User: The target is an HTH asnC-type domain-containing protein from Haladaptatus.

Target sequence: MSNDTLDDVDRGILHLLQKDARSMTTTEMGEAVGVSASTVGNRLQRLENENIIKGYHPQIDYHNAEFPLRVLFICTAAIPRREELAERALAAENVVNVKEIMAGVENVHVEAVAPTREEVTGVGKALDEIGLDVMNEVLVKDEYVQPFDHFGQDEVSE

Starting nanobody, numbered sequentially along the chain: QWQLVESGGGLVQAGGSLRLSCTASGFIFEDYNMGWYRQTAGNEREWVAFILMLGSTKYADSVKGRFTISRDNAKNTVYLQMNSLKPEDTAVYYCAAAKNGGRINYREDNAYWGQGTPVTVSS

Co-folded model of the target and the binder:
Amino acid sequence: MSNDTLDDVDRGILHLLQKDARSMTTTEMGEAVGVSASTVGNRLQRLENENIIKGYHPQIDYHNAEFPLRVLFICTAAIPRREELAERALAAENVVNVKEIMAGVENVHVEAVAPTREEVTGVGKALDEIGLDVMNEVLVKDEYVQPFDHFGQDEVSE
Amino acid sequence: QWQLVESGGGLVQAGGSLRLSCTASGFIFEDYNMGWYRQTAGNEREWVAFILMLGSTKYADSVKGRFTISRDNAKNTVYLQMNSLKPEDTAVYYCAAAKNGGRINYREDNAYWGQGTPVTVSS
């Protein structure tokens, strides 16, 4: 069992965390997957240290948090600079997500939240100044997220 | 019953300026990406500039620094300010519109076109 291979306990823990990362205790997870709370704690630490779990973040309804404009900027970066420009885009104000796309064009997708169209224009200008070619702006209506079922729904006791 | 009407074309000497306007009706202007194309004799229409519905702009390399696109959503109008004009800028200029999600600089994605306004730049 290496740090590159998940076992059934690891997958059960990931399944449970995808459903409720905020409230699940190590005792509750241990009962669900059939191990001690101590074992769950050790596995969590390993999953975090190996960047299998990259972090814990709430899903925010930005509209209800006073940022009604959620905008996807579809940008192009030259391939040798794509990673650098994506990292710089993530640091820009109002930007909440950046995706690198394995393509020759439209390969940096930047999501931002803003209270006004004027602030959206400001984000677009900042991305251009970084060196990204802004090709389109798309308003995001909503987002739907689901846990990955194959992490071991069958590995836990209900 | 949509309409795009260009105006402001004409004859100008090299180094001069013109401002083109394109006024829209029959659709919700602020929901559209807007752009300008031009066509010279014997050539296909080429993209010149765009302004996205939320304000981002882009220019063809041949006009960067000389042309400025802007929009006034209250007047349903997009503008192209053309400065430092060259004889090579002589063309018929067309306004185009693509709904959100359409790529204004890809001619096939545009829903609406104007009829064009001729611009002649004399040497």
């Amino acid at each position: 069992m290496s740090n590159d291979t998940l076992d059934d306990v690891d997958r059960g823990i990931l399944h449970l965390l995808q459903k409720d990362a905020r409230s699940m205790t190590t005792t509750e997870m241990g009962e669900a997957v059939g191990v001690s709370a101590s074992t769950v704690g050790n596995r969590l630490q390993r999953l975090e240290n190996e960047n299998i779990i990259k972090g814990y973040h709430p899903q925010i309804d930005y509209h209800n948090a006073e940022f009604p404009l959620r905008v996807l900027f579809i940008c192009t970066a030259a391939i040798p600079r794509r990673e650098e420009l994506a990292e710089r885009a993530l640091a820009a104000e109002n930007v909440v997500n950046v995706k690198e796309i394995m393509a020759g064009v439209e390969n940096v997708h930047v999501e931002a939240v803003a209270p006004t169209r004027e602030e959206v224009t400001g984000v677009g200008k900042a991305l251009d100044e970084i060196g990204l070619d802004v090709m389109n702006e798309v308003l995001v209506k909503d987002e739907y997220v689901q846990p990955f079922d194959h992490f071991g729904q069958d590995e836990v006791s209900e | 019953q949509w309409q795009l009407v260009e105006s402001g074309g004409g004859l100008v000497q090299a180094g001069g300026s013109l401002r083109l306007s394109c006024t829209a009706s029959g659709f919700i202007f602020e929901d559209y990406n807007m752009g300008w194309y031009r066509q010279t004799a014997g050539n296909e229409r080429e993209w010149v500039a765009f302004i996205l519905m939320l304000g981002s702009t882009k220019y063809a390399d041949s006009v960067k620094g000389r042309f400025t696109i802007s929009r006034d959503n209250a007047k349903n109008t997009v503008y192209l300010q053309m400065n430092s004009l060259k004889p090579e800028d002589t063309a018929v200029y067309y306004c185009a519109a693509a709904k959100n999600g359409g790529r204004i600089n890809y001619r096939e994605d545009n829903a609406y076109w104007g009829q064009g306004t001729p611009v002649t730049v004399s040497s």

Reply: All structures and outcomes here are computational predictions, with no assay behind them.

User: What does L52->N in the binder's CDR2 do?

Reply: It is predicted to weaken binding relative to the starting design. L52 rests against the target's N136 and E137, on a strand, and with asparagine there the nanobody has no reliable placement. Asparagine is close to leucine in size but polar, which suggests that this spot needs a nonpolar surface even though its target neighbours are polar.

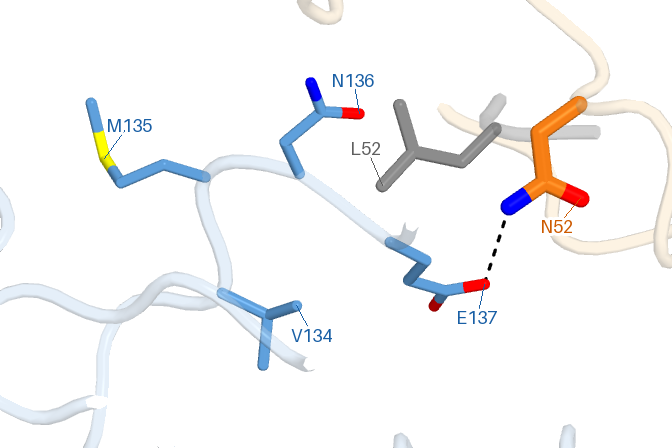
L52->N beside target residues V134 to E137, with the old side chain in gray, the new one in orange and the target's residues in blue. The close-ups each come from a single predicted structure, whose polar contacts are dashed; only those that persist from model to model count as bonds in the text.

User: How about N100->T, in CDR3?

Reply: This design underperforms the start in silico. The binder's N100 only grazes the target's E137, V138 and L139, yet the complex becomes uncertain with threonine. Branching next to the backbone might alter the loop's shape, but such light contacts do not explain the result.

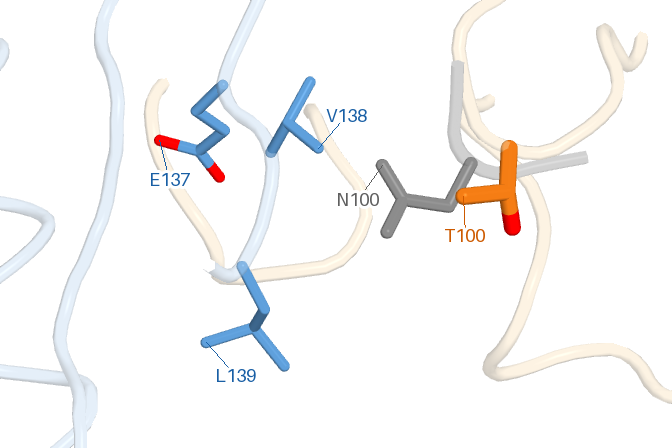
N100->T near the target's E137, V138 and L139.

User: And N100->Y at the same position?

Reply: Tyrosine is also predicted to impair binding. The light touch on target residues E137 to L139 gives way to a complex that cannot be modelled with confidence. Since both a small and a large replacement do worse, asparagine's particular shape or amide group may matter more than size alone.

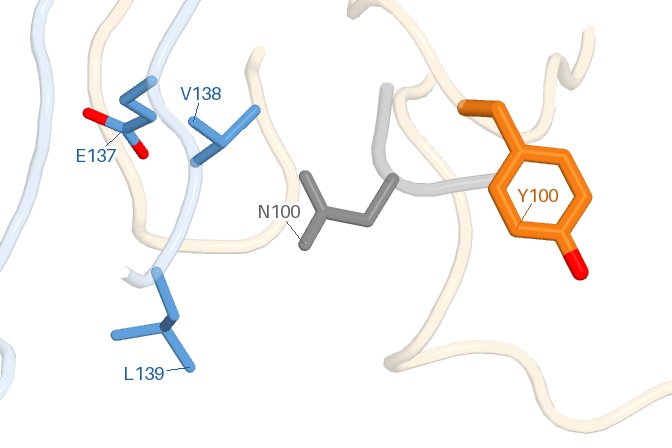
N100->Y with target residues E137, V138 and L139.

User: What happens with N33->Y in CDR1?

Reply: Binding is predicted to weaken. The binder's N33 forms a hydrogen bond with the target's N136, whereas the tyrosine design finds no dependable pose. Two amides can pair at short range, and a long aromatic side chain probably cannot put its hydroxyl in the same place.

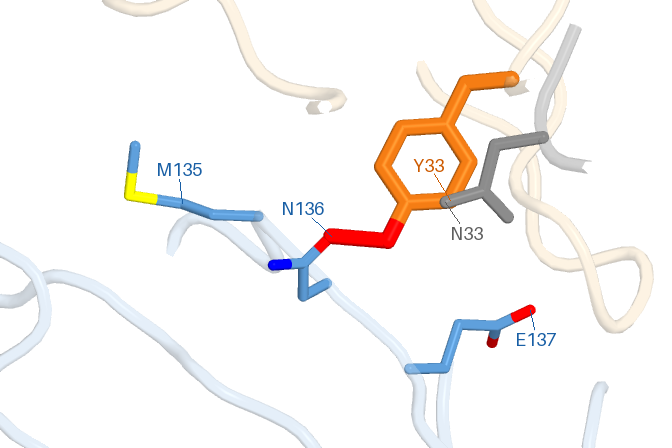
N33->Y next to the target's M135, N136 and E137.

User: What about R103->F in CDR3?

Reply: It underperforms in silico, so the start remains the running best. The binder's R103 makes a salt bridge with E106, in a target loop. Phenylalanine has no charge to pair with that carboxylate, which may contribute, although the mutant's placement is too uncertain to show what the ring does.

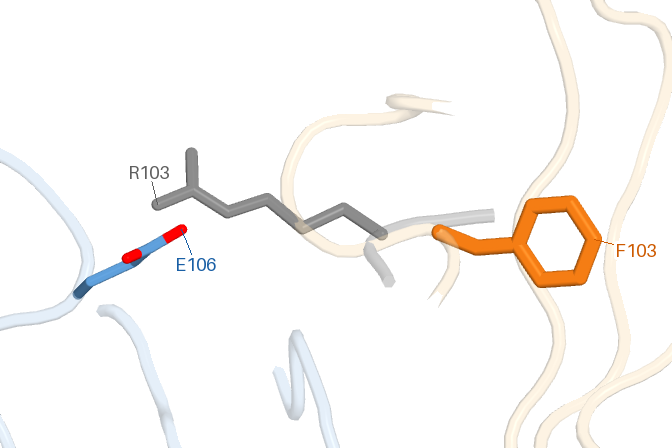
R103->F with the target's E106.

User: How does G55->I in CDR2 fare?

Reply: The mutation is predicted to impair binding. The binder's G55 just brushes the target's E137, and no convincing arrangement emerges with isoleucine. Glycine allows tight turns and takes little room, so a branched side chain may strain the loop or crowd the target.

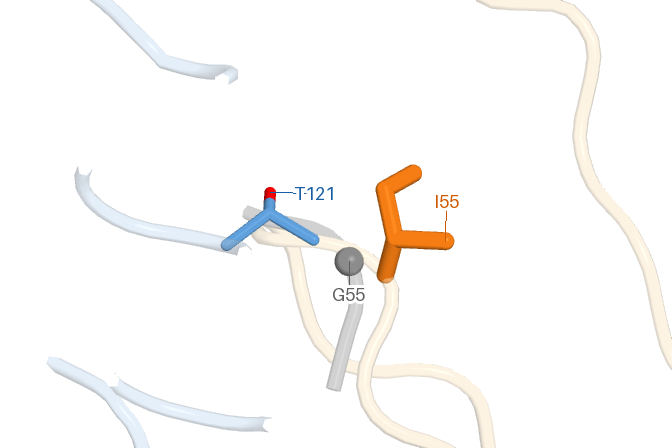
G55->I near the target's T121.

User: And its neighbour, with L54->G?

Reply: That is predicted to weaken binding. The binder's L54 sits among the target's V71 and E137, on strands, and R117 and V120, on a helix, while its backbone hydrogen-bonds to target T121 and E137. With glycine the pose is unreliable. Removing the side chain probably empties this largely nonpolar pocket and loosens the backbone that makes those bonds.

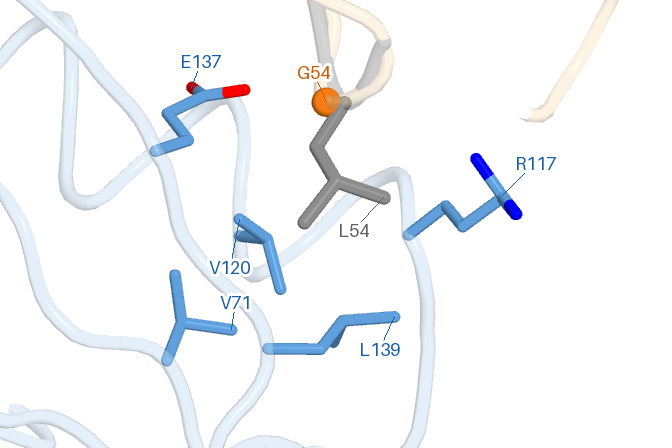
L54->G, laid onto the earlier design's pose, among target residues V71, R117, V120, E137 and L139.

User: What does L52->G do?

Reply: It underperforms the start in silico. Glycine leaves no side chain to lie against the target's N136 and E137 as leucine does, and the nanobody is no longer placed with confidence. Together with the asparagine result, this points to a need for nonpolar bulk here.

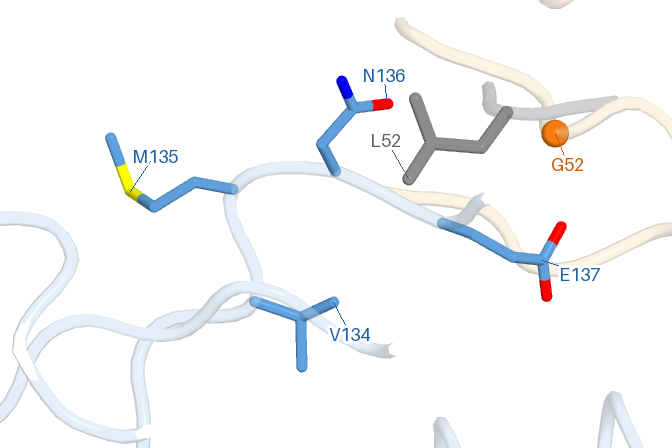
L52->G beside target residues V134 to E137.

User: What about G55->Y?

Reply: Tyrosine here is predicted to impair binding, and the start is still the running best. Glycine's faint contact with the target's E137 is replaced by an ill-defined complex. Aliphatic and aromatic replacements both do worse, consistent with limited room or a backbone shape that suits glycine.

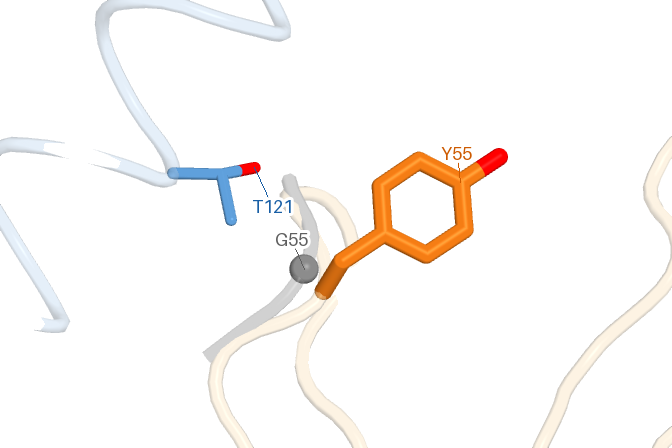
G55->Y near the target's T121.

User: How does L54->F fare?

Reply: It is predicted to strengthen binding greatly, and this design becomes the running best. The binder's F54 keeps leucine's target partners, V71, R117, V120 and E137, along with the backbone hydrogen bonds to T121 and E137. The larger, flat ring probably fills the same pocket more completely, lying against the valines and the carbon stretches of the charged side chains. That reading fits the order at this position: glycine, then leucine, then phenylalanine.

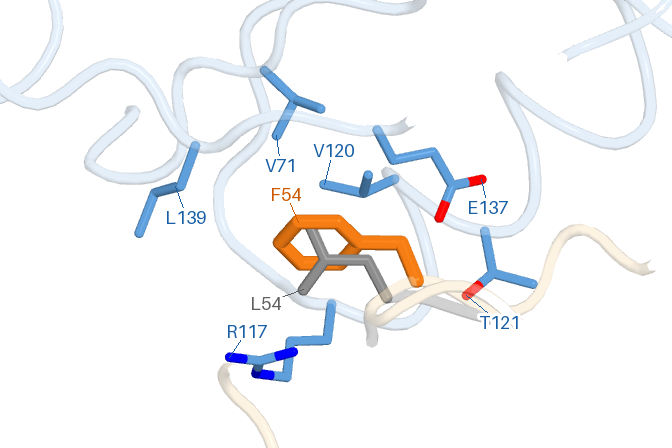
L54->F among the target's V71, R117, V120, T121, E137 and L139.

User: With F54 carried forward, what does R103->F do?

Reply: It underperforms the running best by a wide margin in silico. In the F54 design, the binder's R103 no longer pairs with target E106 and only skims N136, while F103 makes no lasting contact. A lost salt bridge therefore cannot explain this drop. Arginine may instead support the shape of CDR3 or suit an exposed position better.

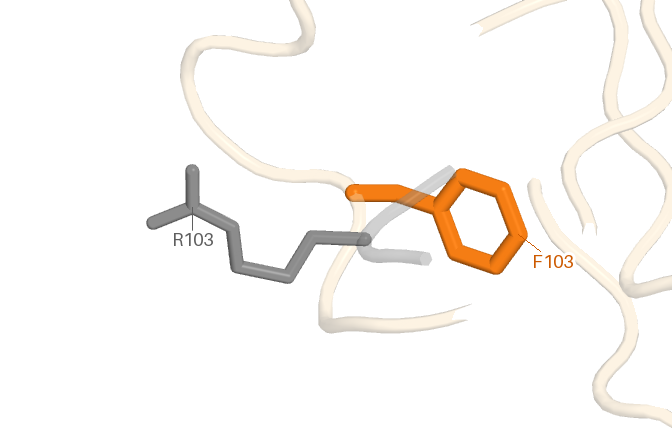
R103->F, with the old binder laid onto the new pose and no target residue close enough to draw.

User: And N100->D on that same running best?

Reply: Binding is predicted to weaken. With F54 present, the binder's N100 lies against the target's V138 and L139 and hydrogen-bonds to the L139 backbone, but D100 holds no consistent contact. Aspartate has nearly the same shape, yet its side chain cannot donate a hydrogen bond and brings negative charge near target E137. Either difference could contribute.

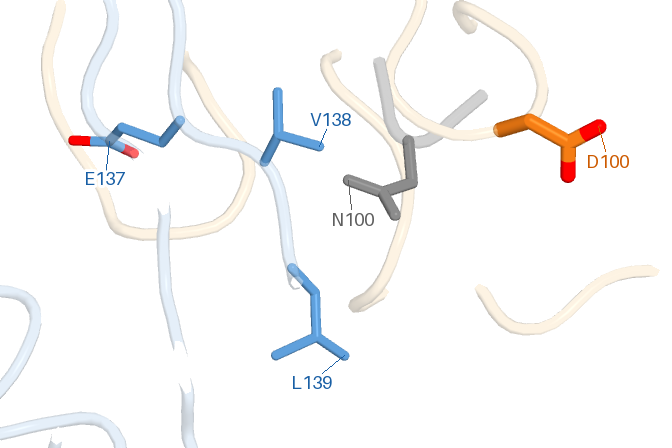
N100->D beside the target's E137, V138 and L139.

User: What happens with L52->S?

Reply: Serine is predicted to impair binding severely. Leucine's packing against the target's N136 and E137 gives way to an uncertain pose, even with F54 in place. Serine is both small and polar, so it probably lacks the same nonpolar bulk that asparagine and glycine fail to supply.

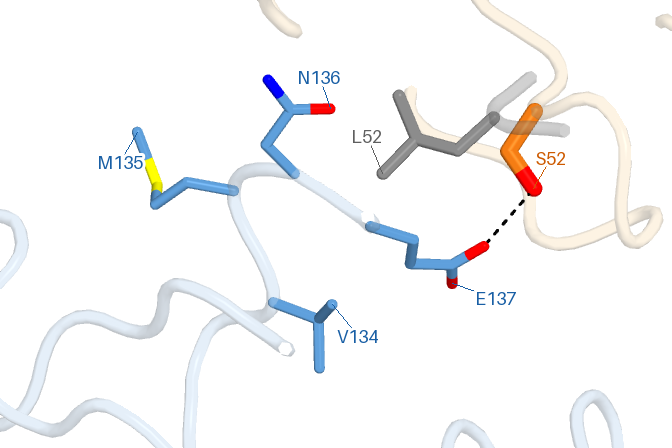
L52->S beside target residues V134 to E137.

User: How about R103->P?

Reply: This design underperforms in silico. P103 settles against the target's M135, where arginine only grazes N136, but interactions disappear elsewhere: binder D31's salt bridge to target R117, binder N33's hydrogen bond to target N136, and binder N100's bond to the target L139 backbone. Proline's rigid ring may reshape CDR3 and shift the nanobody, at a cost that outweighs the local packing.

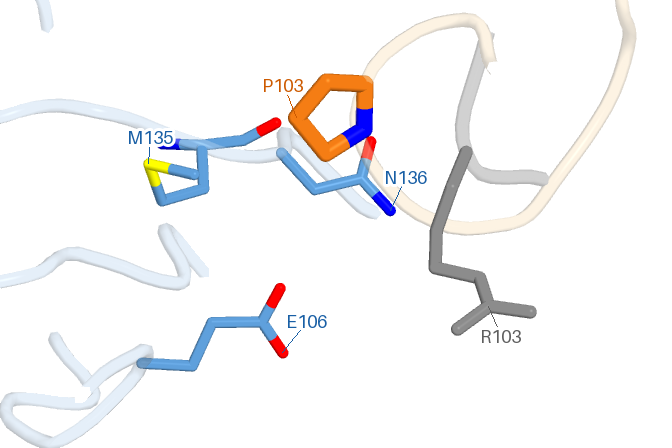
R103->P with the target's E106, M135 and N136.

User: What does I104->V in CDR3 do?

Reply: It is predicted to improve binding greatly, so the running best now carries F54 and V104. Neither isoleucine nor valine stays in contact with the target, so direct contacts do not explain the gain. Valine keeps the branching but is one carbon smaller, which might let CDR3 sit more comfortably against the rest of the nanobody.

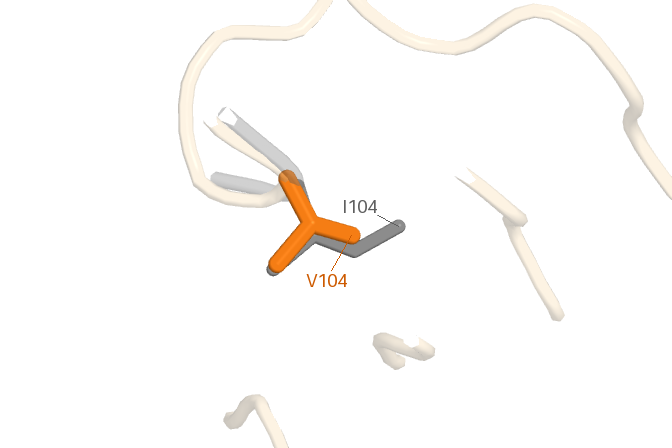
I104->V, with no target residue near enough to draw.

User: On that design, what about N110->I, also in CDR3?

Reply: Predicted binding is about the same, and the mutation is not kept. Neither side chain engages the target steadily. Elsewhere, binder D31 gains packing against target L139, binder M53 meets target E137, and binder N33 hydrogen-bonds to the E137 backbone. These additions bring no clear benefit, so more modelled contacts need not mean a better design.

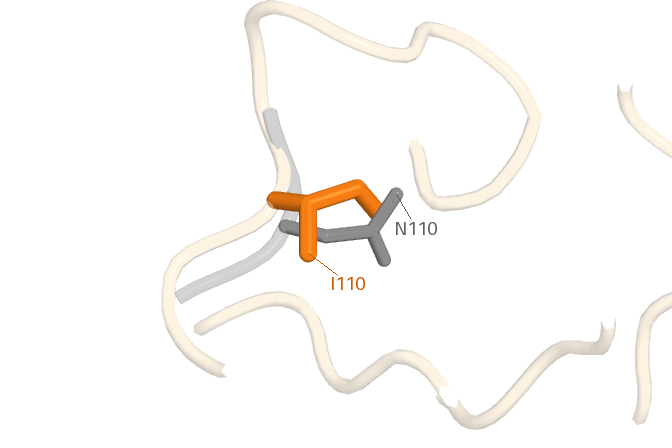
N110->I, with no target residue within drawing range.

User: And Y32->R in CDR1?

Reply: It performs about level with the running best in silico and is not carried forward. Neither tyrosine nor arginine holds a contact with the target. Binder D31 again picks up target L139, and binder N33 and M53 pick up target E137, while binder N100 loses its packing and hydrogen bond with L139. The changes may offset one another, or those N100 contacts may be dispensable here.

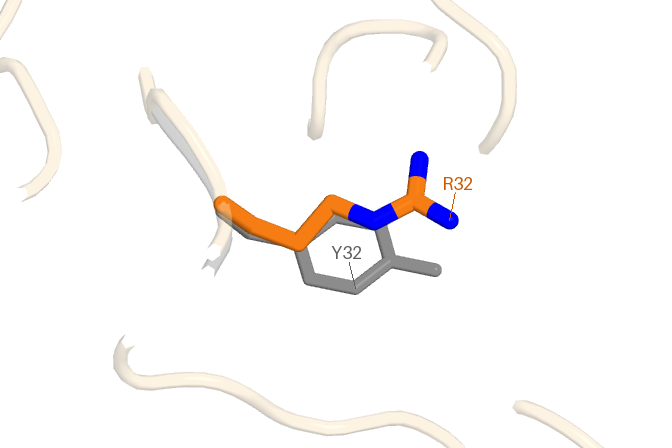
Y32->R, with no target residue close enough to show.

User: Which design is best overall?

Reply: The one with L54->F and I104->V, which far outperforms the start in silico and has a confidently predicted interface.

Its sequence: QWQLVESGGGLVQAGGSLRLSCTASGFIFEDYNMGWYRQTAGNEREWVAFILMFGSTKYADSVKGRFTISRDNAKNTVYLQMNSLKPEDTAVYYCAAAKNGGRVNYREDNAYWGQGTPVTVSS

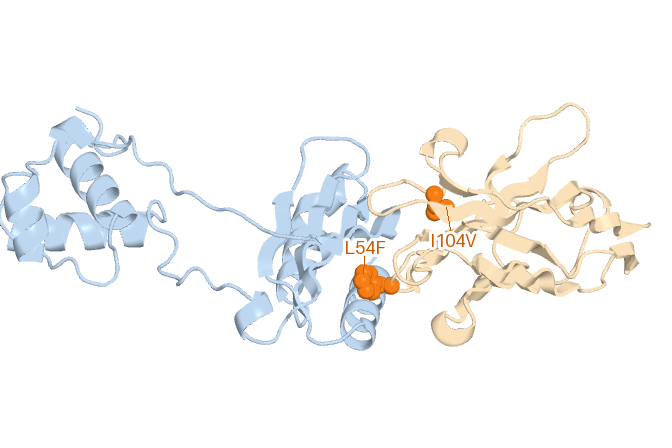
The whole final complex, with the target in pale blue, the binder in pale orange and the side chains that differ from the start as orange spheres.

User: What does this target want from a binder?

Reply: The predictions favor a CDR2 that covers the target strand from D133 to L139 and reaches the nearby helix. Binder position 54 does best with an aromatic ring, which in the final design touches target V71, R117, V120, E137 and L139. Position 52 favors leucine's nonpolar bulk against target N136 and E137, and position 55 favors glycine. Binder F50 and M53 add packing on target M135 and L139 respectively, though neither is varied here.

Polar contacts surround this core. Binder E30 and D31 form salt bridges with target R117, binder K58 pairs with target D133, and binder S56 hydrogen-bonds to target E137, all likewise untested. Asparagine is favored at binder positions 33 and 100, where it bonds to target N136 and the L139 backbone respectively. In CDR3, the predictions also prefer R103 and V104, for reasons the contacts leave open.

They disfavor small or polar residues at 52, glycine at 54, bulk at 55, tyrosine at 33, threonine, tyrosine or aspartate at 100, and phenylalanine or proline at 103.